# A nanobody against a Bacteroides calcineurin-like phosphoesterase domain

The binder covers a patch of strands, loops and helices on its target, a calcineurin-like phosphoesterase domain-containing protein from Bacteroides. The patch mixes hydrophobic side chains, charged groups and exposed backbone.

Target sequence: MRYYLEYKMNHSNTFSLSFPEAKTIIVSGDIHGDFNQLVFKLCIQYKLTDTLLIVAGDCGFGFEKKEYYEQMVRRNTKRMNQANNWIVFVRGNHDNPVYFEGTTFSYKRFIAVPDYTILQACNHSILCVGGAISIDRNYRINE

Starting nanobody: QVQLQESGGGLVQPGGSLRLSCAASGTDFEYRSMGWYRQAPGKERELVASIIPDVGTKYAESVEGRFTISRDNVKNTLYLQMNSLKPEDTAMYYCRDDPRESWGQGTQVTVSS

Folding the sequences together gives this model.
């Protein structure tokens, strides 16, 4: 374990993100593109605060235009700020991987992270590893 | 709309320092990740440093320990402090609003004796 983490920390493309104010970590499965409902559940229905939510399944990236996801962030950022909540997305097998390159979808409260990103929260180090590499090209953006 | 204007480039000797600034106009600067990128002649544009507000920074391996990215949300300005400059740091440096994929016009950094 220790040598693996040292290896990852020495790579220039490895992200390390810190959430020192987070008091709770929640891991969720698939959300299937229901981003607005996810924020509603987190902040309004369950009234969670100071929470890092990690989505560790198919998120729904790539099934809408890029503007859709930007508008989702814009719509929900104030509520996430007021609750002091964060959502980190880990690539699922059916997600478009372009969104998980580290800079493509990266906002204060909503972050899609590449594989092998390390999150620091609640005195834990969390290694994020997405699904297996798919040979089905349907998930790629064909430019 | 975000408009980005870089400044602070110039000619410097190896081992020297420069501080780049990127003035951003528009709204929502405090929510968005920002980055510094560079392009040397004959090379592809590459990430130098990136910052996600309040949660993290990342650096290209070639600049880690020498460069520091920072931001000032009051002034809507992104910075890159470059220390211990080497000839291989010579490039055009660009500020980028990463989610919007918006670029500044660039500022030239030349490290030569």
């Amino acid at each position: 374990m220790r040598y693996y983490l040292e290896y990852k920390m020495n790579h220039s493309n490895t992200f390390s993100l810190s959430f020192p104010e987070a008091k709770t970590i929640i891991v969720s499965g698939d959300i299937h593109g229901d981003f607005n409902q996810l924020v509603f559940k987190l902040c309004i229905q369950y009234k969670l605060t100071d929470t890092l939510l990690i989505v560790a399944g198919d998120c729904g990236f790539g099934f809408e235009k890029k503007e859709y996801y930007e508008q989702m962030v814009r719509r929900n950022t104030k509520r996430m700020n007021q609750a002091n909540n964060w959502i980190v997305f880990v690539r699922g097998n059916h997600d478009n991987p372009v969104y998980f390159e580290g800079t493509t979808f990266s906002y204060k409260r909503f972050i899609a992270v590449p594989d092998y990103t390390i999150l620091q929260a609640c005195n834990h180090s969390i290694l994020c590893v997405g699904g297996a590499i798919s040979i089905d090209r349907n998930y790629r953006i064909n430019e | 709309q975000v408009q980005l204007q870089e400044s602070g480039g110039g000619l410097v000797q190896p081992g020297g320092s420069l501080r780049l600034s990127c003035a951003a106009s528009g709204t929502d600067f405090e929510y968005r990740s920002m980055g510094w990128y560079r392009q040397a002649p004959g090379k592809e544009r590459e990430l130098v440093a990136s910052i996600i507000p309040d949660v993290g920074t990342k650096y290209a391996e070639s600049v880690e320990g020498r460069f520091t990215i920072s931001r000032d949300n009051v002034k809507n300005t992104l910075y890159l402090q470059m220390n211990s400059l080497k000839p291989e740091d010579t490039a055009m440096y660009y500020c980028r609003d990463d989610p919007r994929e918006s670029w500044g016009q660039g500022t030239q950094v030349t490290v030569s004796s």

All structures and changes in binding here come from computation, and none is measured. Numbering runs sequentially along each chain, not by an antibody scheme. Each design is compared with its parent, the best design so far.

## The target's loop around Ser106 and its neighbours

Problem: What does p.Ser33His, in the binder's CDR1, do to predicted binding?

Solution: It is sharply reduced, and the parent stays. Binder Ser33 lies against target Ser106, hydrogen-bonding to its backbone. With histidine, no reliable complex is predicted, perhaps because the ring needs more room than this close approach allows.

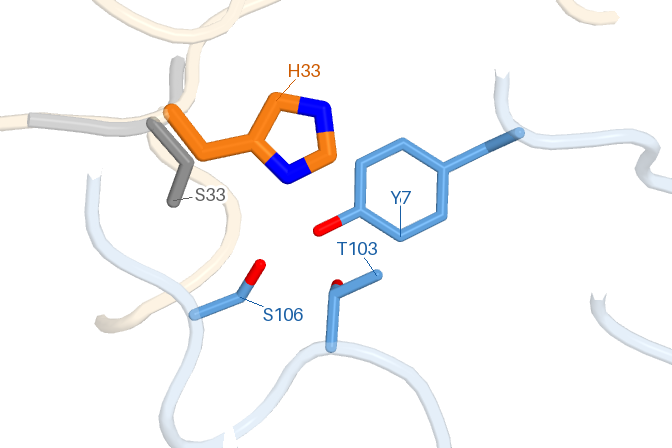
The p.Ser33His edit near target Tyr7, Thr103 and Ser106, with the old side chain gray, the new one orange and target residues blue. Each close-up shows one of several predicted models, with close polar atoms joined by dashes; the text follows the consensus of the predictions, so the two can differ.

Problem: How does p.Pro53Asn in CDR2 fare?

Solution: The design ranks far lower and is dropped. Binder Pro53 rests against target Lys108, whereas the asparagine version has no dependable placement. Proline may supply both a nonpolar surface and a restrained loop shape.

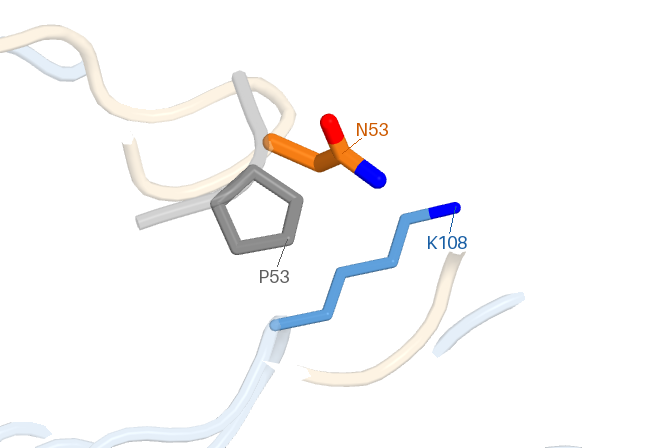
The p.Pro53Asn edit beside target Lys108.

Problem: What follows from p.Tyr31Val in CDR1?

Solution: Predicted binding is essentially unchanged, so the parent stays. Binder Tyr31 touches target Thr77 and Asn81 and forms a backbone hydrogen bond with Lys108. Valine keeps that bond and touches Thr77 and Lys108, while binder Arg32 loses its salt bridge to target Glu70. The aromatic ring seems dispensable.

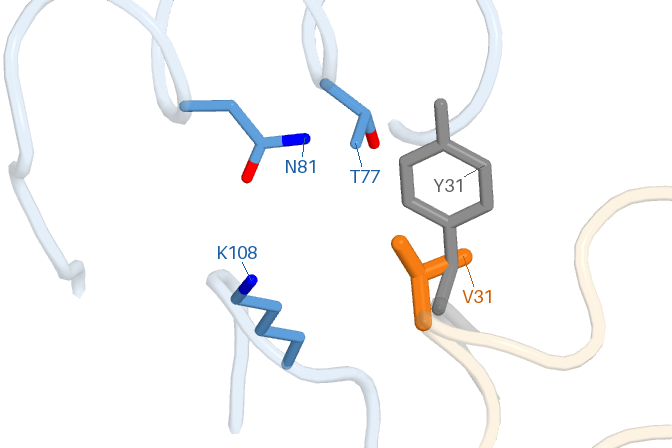
The p.Tyr31Val edit with target Thr77, Asn81 and Lys108.

Problem: What happens with p.Asp98Asn in CDR3?

Solution: Predicted binding is improved, and this design becomes the parent. Both residues touch target Thr103, which may suit a neutral amide better than a charge. Elsewhere, binder Val55 gains contact with target Leu17 and Ile111, while binder Arg32 loses its Glu70 salt bridge and Ser33 loses a hydrogen bond to the Ser106 backbone.

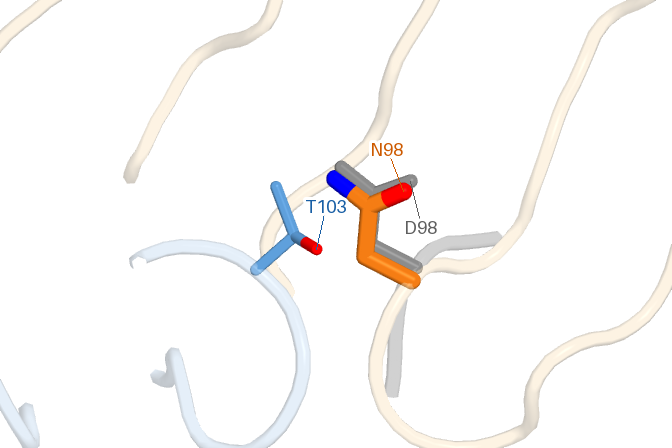
The p.Asp98Asn edit beside target Thr103.

Problem: Where does p.Ser33Gly in CDR1 rank?

Solution: It ranks higher and is carried forward. Glycine gives up serine's packing against target Ser106 but keeps the bond between their backbones. Binder Tyr31 also loses a hydrogen bond to target Asn81. Lost contacts do not explain a gain, but with the histidine result they suggest a tight space.

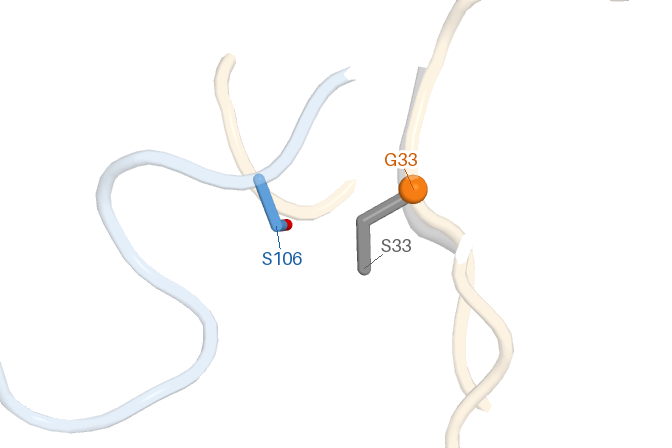
The p.Ser33Gly edit beside target Ser106.

## The target's strands and flanking loops

Problem: How does p.Lys58Asn in CDR2 compare with the parent?

Solution: It ranks worse and is set aside. Asparagine still touches target Phe15, as lysine does, and adds a hydrogen bond to the Ser16 backbone. Other contacts appear at target Thr103 and Tyr107. However, binder Val55 loses its backbone bond to Ser18, and binder Tyr31 and Asn98 leave Asn81 and Thr103, respectively. These losses may outweigh the gains.

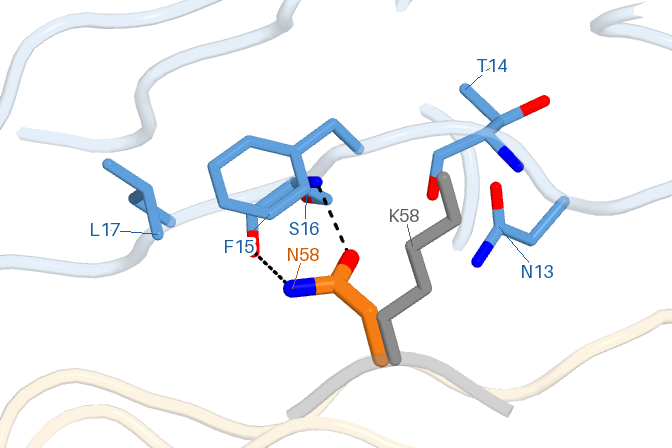
The p.Lys58Asn edit near target Phe15, Ser16 and Leu17.

Problem: What do p.Tyr31Leu in CDR1 and p.Asn98Thr in CDR3 do together?

Solution: Predicted binding is greatly reduced, and neither is kept. In the parent, Tyr31 meets target Thr77, Asn81 and Lys108, and Asn98 meets Thr103. The variant cannot be placed with confidence. Valine's tolerance at position 31 casts suspicion on the threonine, but neither edit is tested alone.

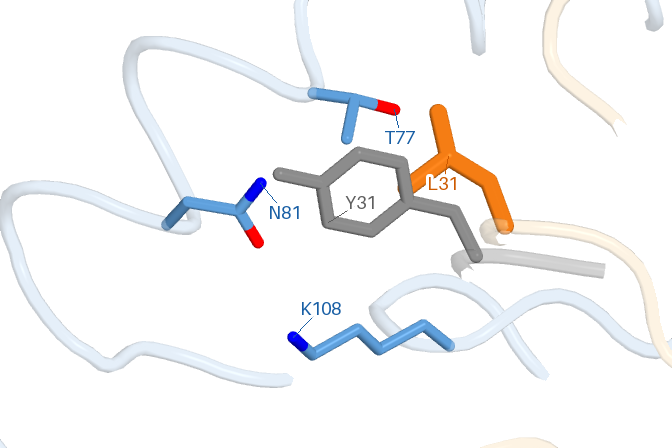
The p.Tyr31Leu edit with target Thr77, Asn81 and Lys108.

Problem: What is the effect of p.Gly33Asp in CDR1?

Solution: The design ranks much worse, so glycine stays. Its backbone bond to target Ser106 gives way to an uncertain complex. Aspartate probably crowds the spot, as histidine may, and burying a charge would add a further cost.

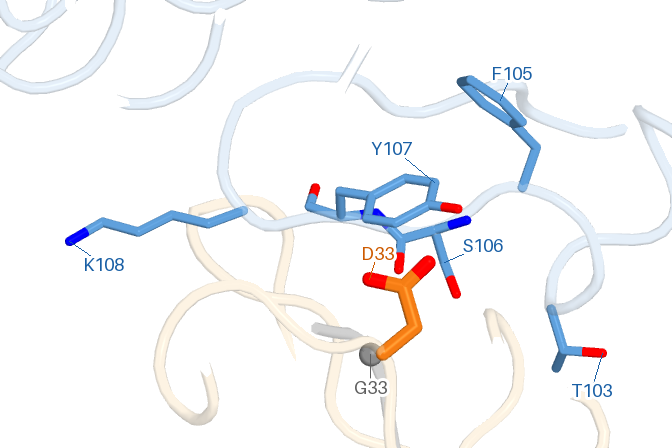
The p.Gly33Asp variant laid onto the parent's pose, near target Phe105, Ser106 and Tyr107.

Problem: How do the CDR2 edits p.Asp54Leu and p.Val55Thr fare as a pair?

Solution: They rank far below the parent and are discarded. Binder Asp54 forms a salt bridge with target Lys108. Val55 nestles among target Leu17, Phe19 and Ile111 and bonds to the Ser18 backbone. The variant has no trustworthy pose. Removing the charge or putting a hydroxyl among hydrophobic residues could each be responsible.

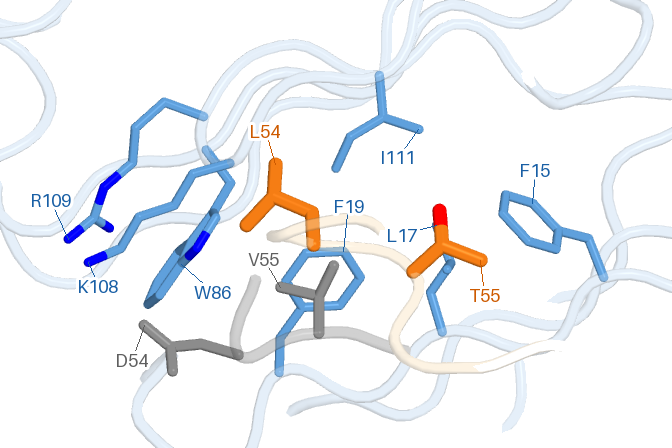
The p.Asp54Leu and p.Val55Thr variant laid onto the parent's pose, near target Leu17, Phe19, Lys108 and Ile111.

## The target's helices and Tyr107

Problem: What comes of combining p.Arg32Val in CDR1 with p.Arg100Lys in CDR3?

Solution: Predicted binding is improved, giving a new parent. Arg32 only grazes target Ser106 and Tyr107, whereas valine sits against Tyr107. Arg100 lies near the like-charged target Arg74, whereas lysine forms a salt bridge with Glu70. Binder Asp54 also gains packing against Lys108. This design alone cannot apportion the credit.

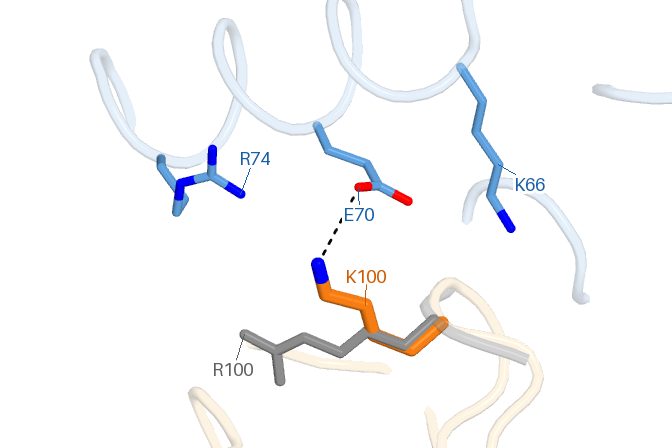
The p.Arg100Lys edit with target Lys66, Glu70 and Arg74.

Problem: What does the reversal p.Lys100Arg do?

Solution: Predicted binding is about the same, and Lys100 stays. Arginine gives up the target Glu70 salt bridge and again approaches Arg74. Since that costs so little, the preceding gain probably comes mainly from the edit at binder position 32.

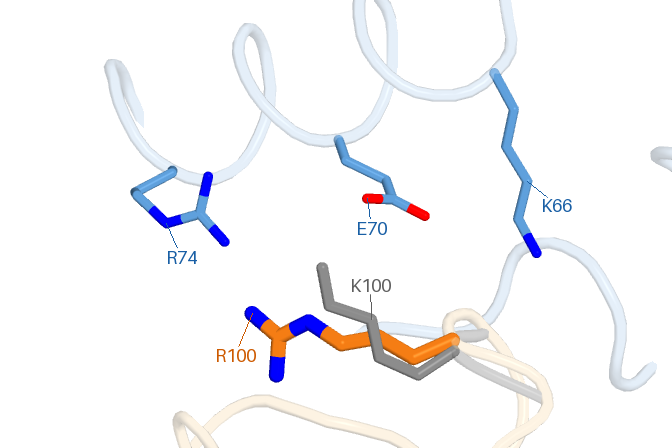
The p.Lys100Arg edit with target Lys66, Glu70 and Arg74.

Problem: Where does p.Tyr31Gln in CDR1 leave the design?

Solution: It ranks level with the parent, which stays. Glutamine keeps the target Thr77 contact and the Lys108 backbone bond, and hydrogen-bonds to Asn81. Both it and binder Asp54 lose packing against Lys108. The backbone bond, shared by tyrosine, valine and glutamine, may matter more than the side chain.

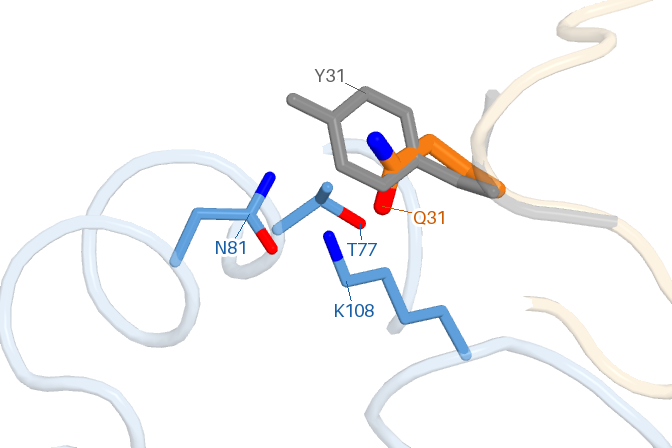
The p.Tyr31Gln edit with target Thr77, Asn81 and Lys108.

## The binder's loops across the site

Problem: What does p.Thr57Glu in CDR2 do?

Solution: Predicted binding hardly changes, and the edit is not kept. Threonine only brushes target Ser16, and glutamate finds no lasting partner. This position appears peripheral.

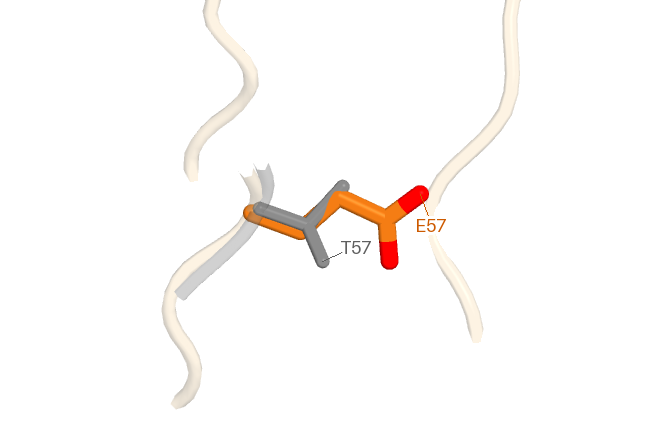
The p.Thr57Glu edit, with no target residue close enough to be drawn.

Problem: How do p.Tyr31Gln and p.Val32Asn perform together in CDR1?

Solution: They rank alongside the parent, which is retained. Gln31 keeps tyrosine's contacts with target Thr77 and Lys108 but not Asn81, and binder Asp54 loses packing against Lys108. Asn32 touches Tyr107 as valine does, so position 32 may need a compact, uncharged side chain more than a hydrophobic one.

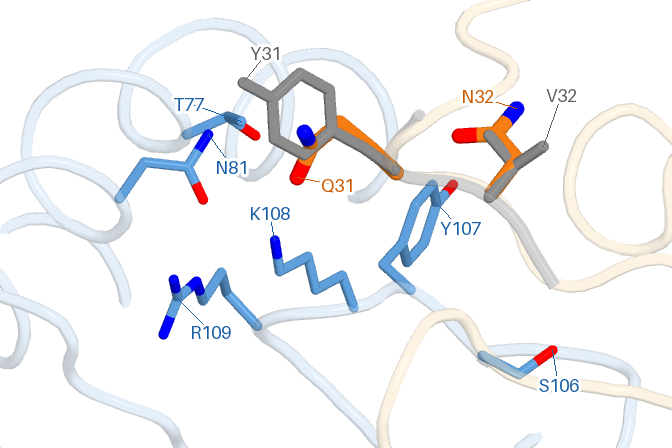
The p.Tyr31Gln and p.Val32Asn edits near target Thr77, Asn81, Tyr107 and Lys108.

Problem: What results from p.Pro53Lys in CDR2?

Solution: Predicted binding is strongly reduced, and proline stays. Its packing against target Lys108 is replaced by two positive charges side by side. Binder Ile52 gains contact with Lys108 while Asp54 loses packing there. Repulsion may contribute, but neutral asparagine also ranks far lower, pointing to the loss of proline itself.

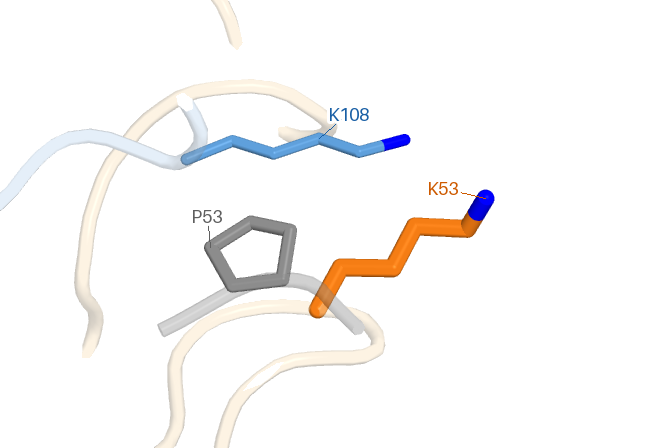
The p.Pro53Lys edit beside target Lys108.

Problem: How does p.Pro99Gly in CDR3 rank?

Solution: It ranks lower and is not adopted. Glycine keeps the backbone hydrogen bond to target Lys66 but loses proline's contact with Tyr107. Binder Glu101 gains packing against Lys66, apparently too little to offset the missing ring and a presumably looser loop.

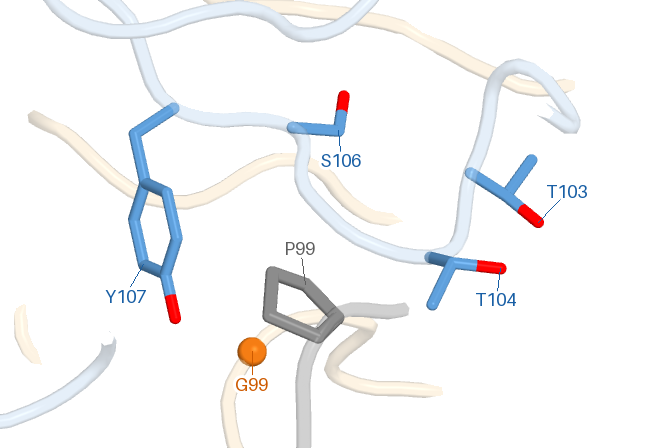
The p.Pro99Gly edit near target Thr103, Ser106 and Tyr107.

## What the target wants from a binder

The best design carries p.Arg32Val, p.Ser33Gly, p.Asp98Asn and p.Arg100Lys. It ranks far higher than the start, and its interface is predicted with confidence.

Final sequence: QVQLQESGGGLVQPGGSLRLSCAASGTDFEYVGMGWYRQAPGKERELVASIIPDVGTKYAESVEGRFTISRDNVKNTLYLQMNSLKPEDTAMYYCRDNPKESWGQGTQVTVSS

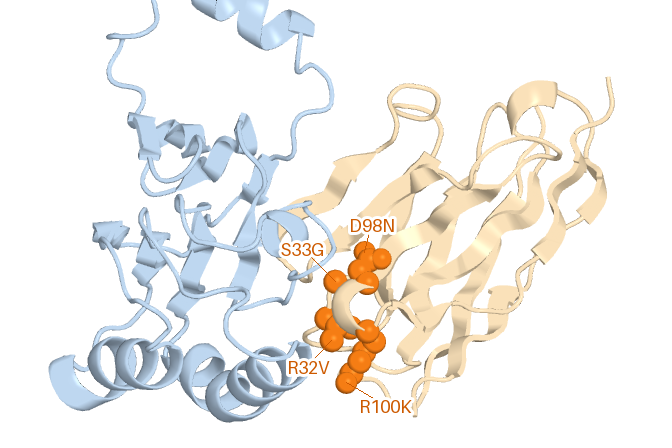
The whole final complex, with the target pale blue, the binder pale orange and side chains that differ from the start as orange spheres.

The predictions favor backbone hydrogen bonds from binder positions 31, 33 and 55 to target Lys108, Ser106 and Ser18, respectively. They favor glycine at 33, a compact neutral residue at 32 beside target Tyr107, and asparagine over aspartate at 98 beside Thr103. Proline is preferred at 53 and 99, and lysine over asparagine at 58, against target Phe15.

In the modelled complex, binder Ile52 and Val55 cover the hydrophobic patch around target Ile111. Binder Asp54, Lys100 and Glu101 pair with target Lys108, Glu70 and Lys66, respectively. There is some latitude at binder positions 31, 57 and 100.

The predictions disfavor bulk or charge at 33, replacing either proline, and the paired edits p.Asp54Leu with p.Val55Thr and p.Tyr31Leu with p.Asn98Thr.